# Reading the interface between a minibinder and a UspA domain protein

The target, a bacterial UspA domain protein: MFKNILLATDGSDHSRRAIDQTLKMVSPHKEEVHIDLVYVVDGETSKQDVLNYGDSHTATKKRKEKFLDVIKYVESAGVSTKFLMLHGDPAEEMIEYANQEDYDCVVIGSRGRNKWQTLILGSVSHKLVKYVQSPVIVVK

The starting minibinder, 63 residues long: NNLKAIEENDIIFAANLKQSKYSKKQLIEMGKEYLKTNRKEGNKLKRIDIEVIGGTLFIAFLN

This is the structural model for those sequences.
Amino acid sequence: MFKNILLATDGSDHSRRAIDQTLKMVSPHKEEVHIDLVYVVDGETSKQDVLNYGDSHTATKKRKEKFLDVIKYVESAGVSTKFLMLHGDPAEEMIEYANQEDYDCVVIGSRGRNKWQTLILGSVSHKLVKYVQSPVIVVK
Amino acid sequence: NNLKAIEENDIIFAANLKQSKYSKKQLIEMGKEYLKTNRKEGNKLKRIDIEVIGGTLFIAFLN
């Protein structure tokens, strides 16, 4: 039974489908579930944010505000949630964080392109599947 | 082939068996429990296809 879930989001349609599928998965026991929603800001985006907003703290705050709708959506489904913003390489930061904590699974959206026996995962999904200690749920 | 239907699946459950904190047996039971739960919710998810490729367990959930 999945109770503590790390869910990668980037605000795209495929990440929204991943959220929707996660909410469906936990629906029978949603009161026992906590979802950490994680977004990783890469170094180039972090540098641009400082130029736009004046410092990294202010830039982080403004970025979180852009994800408020996603947070509200998960909370409206009756699931406990927290939003996490990490900075660095998306795969490396998510692997490190996922393995540091005791998650039951990691959920990520990915464009599946081909047959599963010749499956092409996005580079982040592929690395998560390879290095994360929990199961990884990939949603197309 | 158990995996032919996976091309049409929206969900892939994957675990590197060398890295996983769960056994293969536990991971398969997780997939079976998900299917049972979805039937109670009126969901159309009907079966689980399972394969190990390159030391990674893949479980596909089919509608």
């Amino acid at each position: 039974m999945f109770k503590n879930i790390l869910l990668a989001t980037d605000g795209s349609d495929h990440s929204r489908r991943a959220i929707d599928q996660t909410l469906k998965m936990v629906s029978p026991h949603k009161e026992e579930v906590h979802i950490d929603l994680v977004y990783v800001v890469d170094g180039e985006t972090s540098k641009q944010d400082v130029l736009n907003y004046g410092d990294s703290h202010t830039a982080t705050k403004k970025r979180k505000e852009k994800f408020l709708d996603v947070i509200k959506y998960v909370e409206s489904a009756g699931v406990s949630t927290k939003f996490l913003m990490l900075h660095g390489d998306p795969a490396e930061e998510m692997i490190e964080y996922a393995n540091q904590e005791d998650y039951d699974c990691v959920v990520i959206g990915s464009r599946g392109r081909n047959k599963w026996q010749t499956l092409i995962l996005g580079s982040v999904s592929h690395k998560l599947v390879k290095y994360v200690q929990s199961p990884v749920i990939v949603v197309k | 082939n158990n995996l032919k239907a996976i091309e049409e699946n929206d969900i892939i459950f994957a675990a590197n068996l060398k890295q996983s904190k769960y056994s293969k047996k536990q991971l398969i039971e997780m997939g079976k429990e998900y299917l049972k739960t979805n039937r109670k919710e009126g969901n159309k998810l009907k079966r689980i296809d399972i394969e190990v490729i390159g030391g990674t367990l893949f479980i596909a959930f089919l509608n």

The site centres on the target strand from Val136 to Val139, which pairs with the binder's first strand. Around it lie target helices carrying Gln21, Met25 and Val129, and loops carrying Phe2, Asp102, Asp104, Pro135 and Lys140.

All structures and effects here are computed rather than measured, with each outcome resting on a model's assessment of the predicted interface. Each step is compared with the parent sequence, meaning the best design so far.

## The second helix and the paired strand

Step 1. Does p.Asn38Leu give the target a stronger partner than the parent sequence?

Result: Yes, a stronger predicted partner. In the binder's second helix, Asn38 grazes target Lys24, whereas leucine grazes target Gln21. Binder Asn16, Met30 and Glu41 gain packing against target Lys130, Pro135 and Lys24, respectively. Leucine favors helices more than asparagine does, so it may help by steadying this one. The mutation is carried forward.

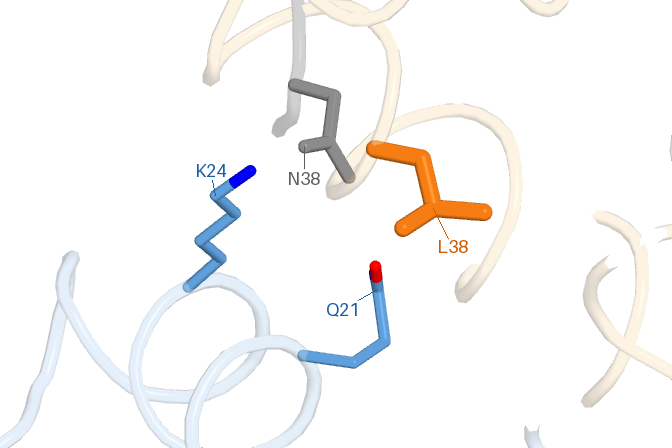
The p.Asn38Leu site, with the old side chain in gray, the new one in orange, and target Gln21 and Lys24 in blue. These views use one predicted model apiece and draw its polar contacts as dashes; some don't hold up in repeat predictions, and the text doesn't count them.

Step 2. What do p.Ala14Tyr and p.Asn16Asp together mean for binding?

Result: Reduced predicted binding. On the binder's first strand, Tyr14 keeps alanine's contacts with target Val129 and Val136 and also reaches Leu121 and Val138. Binder Asp16 loses asparagine's hydrogen bond to the target Lys130 backbone, and packing on target Tyr131 and Pro135 thins. The bulky ring may crowd the strand, but this step cannot separate the mutations.

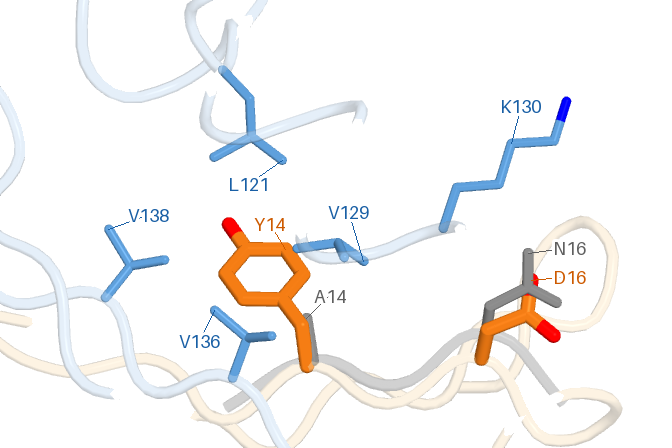
Mutations p.Ala14Tyr and p.Asn16Asp with target Leu121, Val129, Lys130, Val136 and Val138.

## The loops and the first helix

Step 3. Does p.Lys21Ser make the association less stable?

Result: Yes, the modelled association is less stable. In the loop after the binder's first strand, Lys21 forms a salt bridge with target Asp102 and hydrogen bonds with the backbone of target Tyr103 and Gln133. Serine holds no lasting contact, probably because it lacks the reach and positive charge that suit this acidic patch.

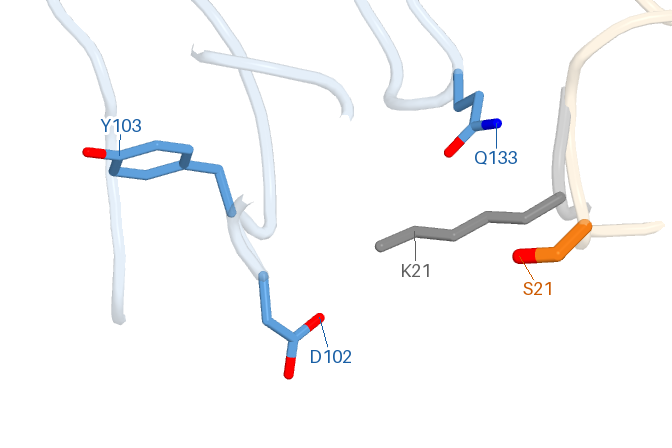
Mutation p.Lys21Ser with target Asp102, Tyr103 and Gln133.

Step 4. Do p.Asn1Thr and p.Glu7Asp make a stronger partner?

Result: No, an equivalent one in the prediction, so neither is kept. Binder position 1 has no persistent target contact either way. In the first helix, the shorter Asp7 gives up glutamate's packing against target Lys115 and its backbone hydrogen bond to target Lys140, apparently at little cost.

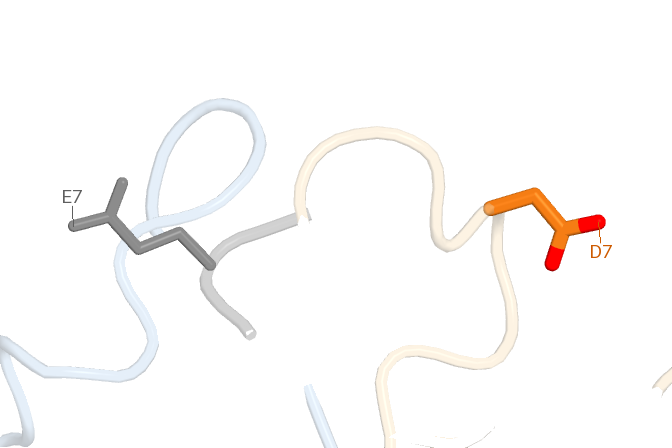
Mutation p.Glu7Asp, with the old binder laid onto the new pose.

Step 5. How does p.Lys21Thr affect binding?

Result: Binding is predicted to fall. Threonine only brushes target Gln133, losing lysine's salt bridge and hydrogen bonds. New packing of binder Ala15 on target Pro135 and binder Phe58 on target Val129 does not compensate. Again, a short polar side chain seems a poor substitute for a long, charged one.

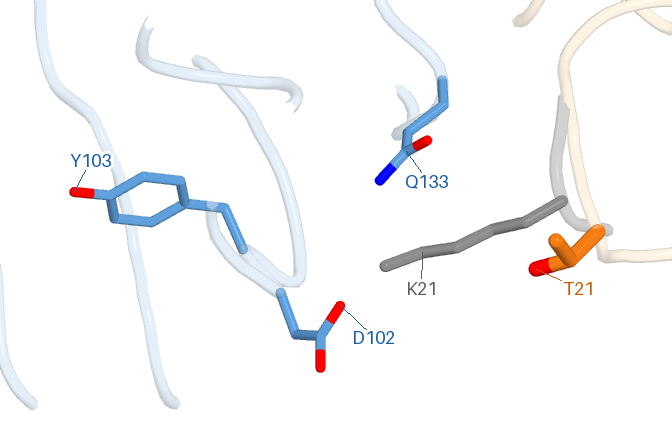
Mutation p.Lys21Thr with target Asp102, Tyr103 and Gln133.

Step 6. Do p.Ile6Tyr and p.Lys21Ala destabilize the association?

Result: Yes, it is computed to be less stable. In the binder's first helix, Tyr6 loses isoleucine's faint contact with target Lys140. Binder Ala21 trades lysine's polar bonds for a light touch on target Gln133. That fits the other lysine replacements, although the tyrosine may also contribute.

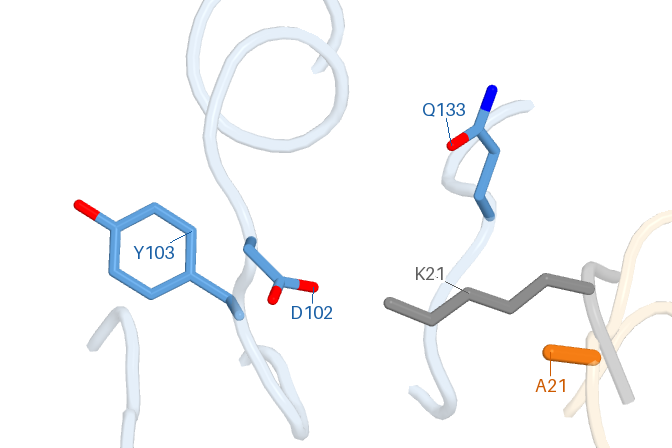
Mutation p.Lys21Ala with target Asp102, Tyr103 and Gln133.

Step 7. Does p.Asn9Ala give the target a stronger partner?

Result: Yes, a stronger one is predicted. In the loop before the binder's first strand, Asn9 scarcely meets target Lys140, while Ala9 hydrogen bonds to it through the backbone. Binder Ile6 also bonds to that lysine and packs against target Ile120, and binder Lys21 adds a salt bridge to target Asp104. Some packing on target Lys115, Tyr131 and Pro135 is lost. A methyl group cannot hydrogen bond, so alanine probably acts by resettling the loop. It joins the parent sequence.

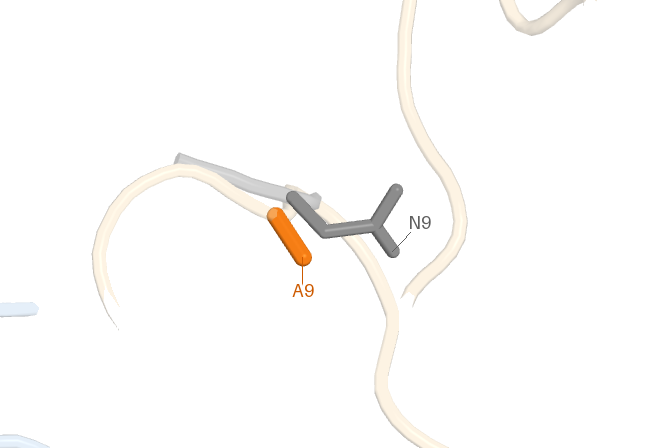
A close-up of p.Asn9Ala.

## The strands and their surroundings

Step 8. What is the binding consequence of p.Phe13Leu with p.Asn16Asp?

Result: Enhanced predicted binding. Binder Leu13 keeps phenylalanine's contact with target Ile137 and exchanges target Phe2 for Pro135. Binder Asp16 replaces a hydrogen bond to target Lys130 with packing there and a backbone bond to target Val129. Binder Gln19 gains a hydrogen bond to target Tyr131, though the salt bridge to target Asp104 goes. The strand may sit more snugly, but neither mutation is isolated, and Asp16 also appears in the lower-ranked step 2. Both are carried forward.

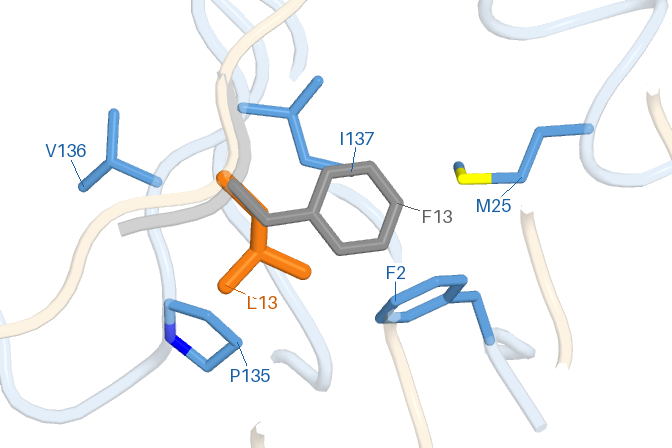
Mutation p.Phe13Leu with target Phe2, Met25, Pro135, Val136 and Ile137.

Step 9. Does p.Ile12Glu make the association less stable?

Result: Yes, far less stable in the model. Binder Ile12 pairs backbone to backbone with target Val138. Glutamate keeps no firm contact, and the binder adopts a different pose. A charged residue with less liking for strands plausibly disrupts the pairing that branched, hydrophobic isoleucine supports.

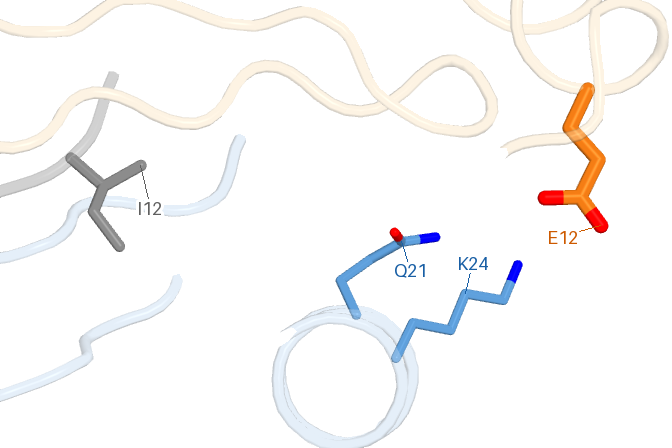
Mutation p.Ile12Glu with target Gln21 and Lys24, the old binder laid onto the new pose.

Step 10. Do p.Glu8Ser and p.Phe58Val make a stronger partner?

Result: No, the predicted strength is equivalent, and the parent sequence stays. In the binder's first helix, Ser8 skims target Lys140, as glutamate does, and also Arg113. On the third strand, Val58 meets target Trp116 in place of Ile120 and Leu121, so one hydrophobic contact may stand in for another.

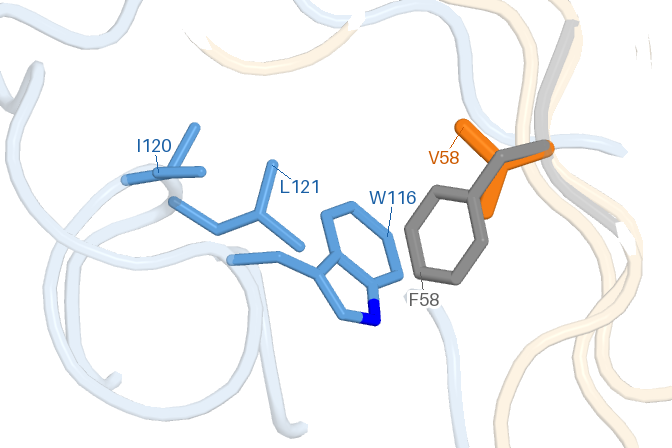
Mutation p.Phe58Val with target Trp116, Ile120 and Leu121.

Step 11. What does p.Glu33Asp do to binding?

Result: Predicted binding is unaltered, so the mutation is left behind. Glu33, in the binder's second helix, only just reaches target Met1. Aspartate keeps the charge but loses that contact, which seems to matter little.

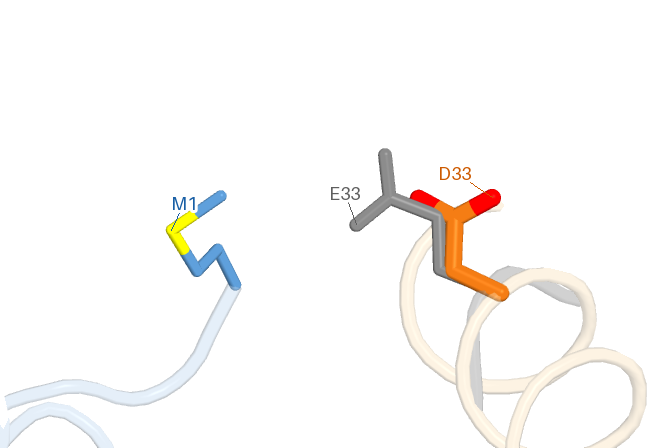
Mutation p.Glu33Asp with target Met1.

Step 12. Does p.Ile53Glu destabilize the association?

Result: No, modelled stability is about the same. On the binder's second strand, Ile53 lightly touches target Ile120, while glutamate rests against target Leu119. At this peripheral spot, its carbon stem can probably pack while the charge stays in water. The parent sequence keeps isoleucine.

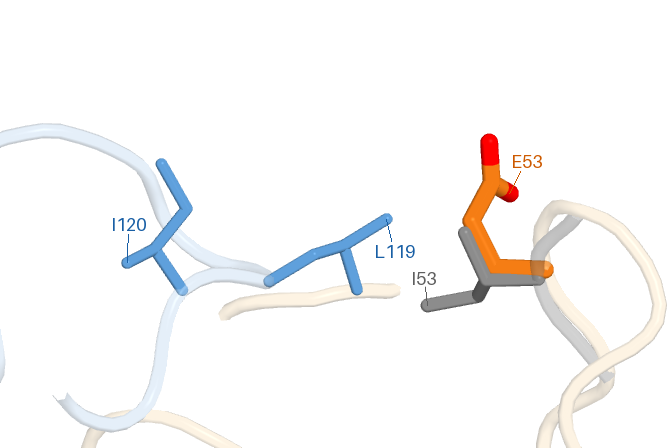
Mutation p.Ile53Glu with target Leu119 and Ile120.

## Around target Pro135

Step 13. Does p.Ala15Leu give the target a stronger partner?

Result: No, a comparable one is predicted, and alanine stays. Both side chains lie against target Pro135 from the binder's first strand. Packing appears elsewhere on target Met1 and Phe2, but binder Leu13 leaves target Pro135 and binder Asp16 loses target Val129 and Lys130. These changes may cancel.

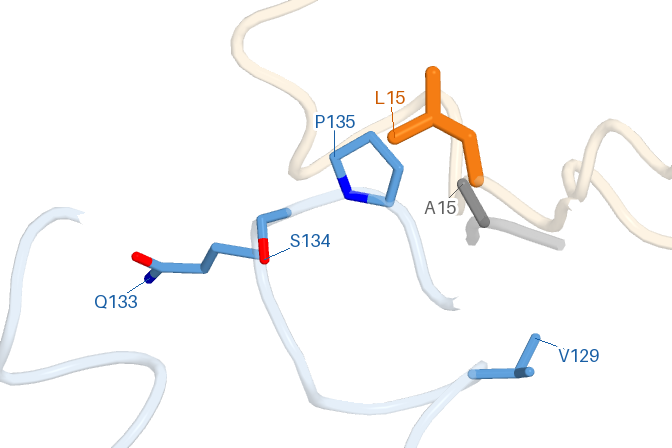
Mutation p.Ala15Leu with target Val129, Gln133, Ser134 and Pro135.

Step 14. How does binding respond to p.Tyr22Lys?

Result: Computed binding is essentially unchanged, and tyrosine stays. The binder's loop residue Tyr22 hydrogen bonds to target Asp104 and packs against target Pro135; lysine merely grazes the proline. Binder Lys21 also loses its bond to target Tyr103 and its packing on target Ser134, suggesting that these contacts are dispensable.

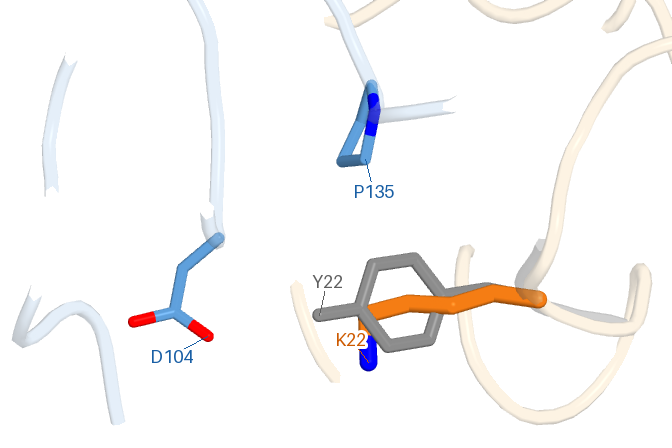
Mutation p.Tyr22Lys with target Asp104 and Pro135.

Step 15. Do p.Leu13Met and p.Phe58Ile make the association less stable?

Result: No, predicted stability is similar, and neither is adopted. Binder Met13 covers target Pro135 and Ile137 as leucine does. Binder Ile58, like valine earlier, swaps target Ile120 and Leu121 for Trp116. Both positions remain hydrophobic, which may explain the tolerance.

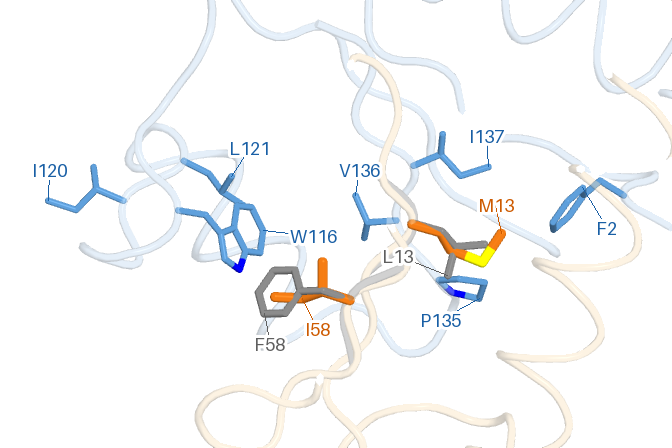
Mutations p.Leu13Met and p.Phe58Ile with target residues including Trp116, Ile120, Leu121, Pro135 and Ile137.

Step 16. Does p.Leu13Asp make a stronger partner?

Result: No, a far weaker predicted one. Binder Leu13 sits against target Pro135 and Ile137, but the aspartate variant cannot be placed reliably, so its contacts are unknown. The likely problem is the cost of burying a negative charge against this nonpolar surface.

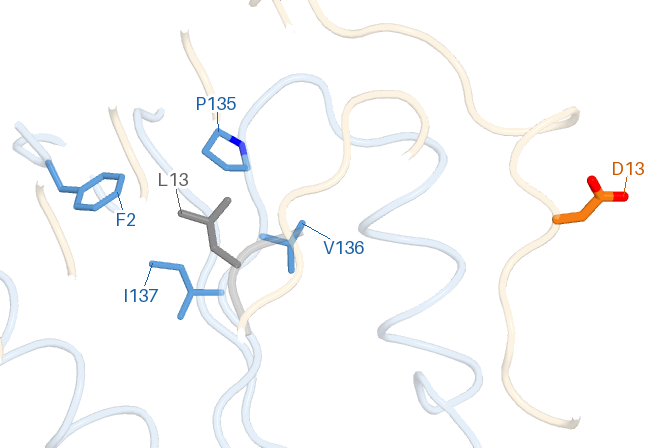
The p.Leu13Asp variant laid onto the earlier design's pose, with target Phe2, Pro135, Val136 and Ile137.

## Beside target Met25 and Pro28

Step 17. What does p.Thr37Ile mean for binding?

Result: Unaltered binding in the model, so it is not kept. Thr37, in the binder's second helix, leans on target Pro28. The more hydrophobic isoleucine adds target Met25, and binder Glu41 gains a hydrogen bond to target Ser27. The contacts do not explain why no benefit follows.

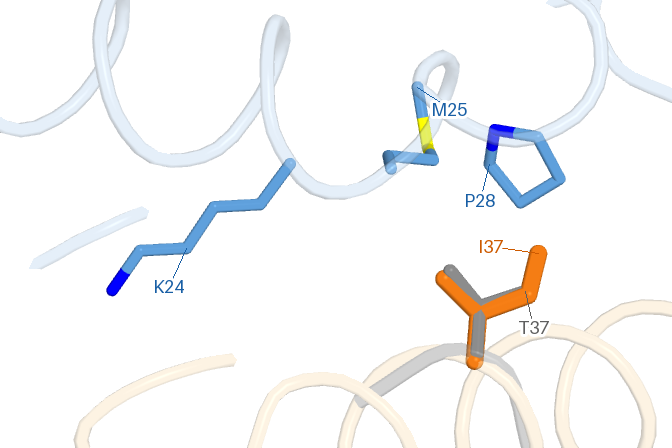
Mutation p.Thr37Ile with target Lys24, Met25 and Pro28.

Step 18. Do p.Tyr22Lys and p.Thr37Ile together destabilize the association?

Result: No, expected stability is about the same, as with each alone. Binder Lys22 keeps packing against target Pro135 but lacks tyrosine's bond to target Asp104, while binder Ile37 again adds target Met25. The pair is not carried forward.

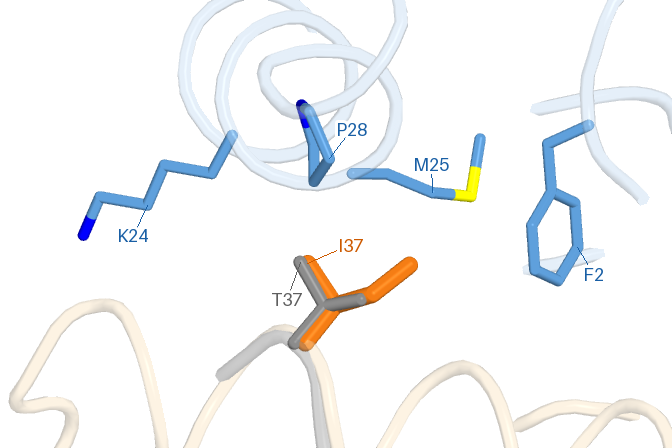
Mutation p.Thr37Ile with target Phe2, Lys24, Met25 and Pro28.

## What this target wants from a binder

The best design is the one from step 8, carrying p.Asn9Ala, p.Phe13Leu, p.Asn16Asp and p.Asn38Leu. It ranks far above the start, and its interface is predicted with confidence.

Its sequence: NNLKAIEEADIILAADLKQSKYSKKQLIEMGKEYLKTLRKEGNKLKRIDIEVIGGTLFIAFLN

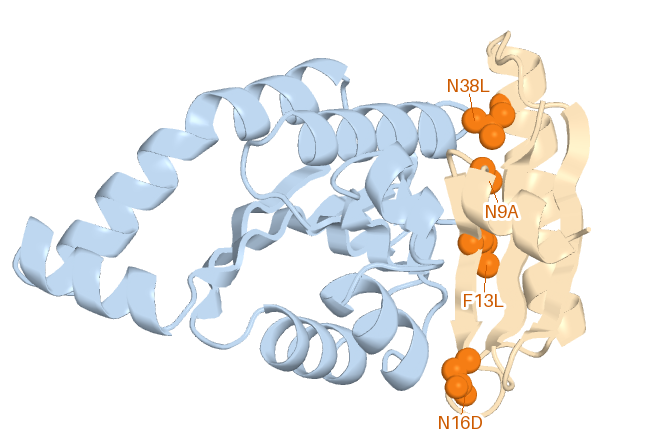
The whole final complex, with the target pale blue, the binder pale orange and side chains that differ from the start as orange spheres.

The predictions favor a binder strand whose positions 12 and 14 pair with target Val138 and Val136. They prefer isoleucine to glutamate at binder position 12, and a hydrophobic residue such as leucine or methionine at 13, over target Pro135 and Ile137. Small alanine is the safer choice at 14, although tyrosine is tested only alongside another mutation.

Around that strand, they favor lysine at binder position 21, reaching target Asp102, with alanine at 9 and leucine at 38 as probable supports for the binder's shape. Position 58 accepts several hydrophobic side chains, and the substitutions tried at 15, 22, 33, 37 and 53 make little difference. The choices to avoid are a short, neutral side chain at 21 and, above all, an acidic one at 12 or 13.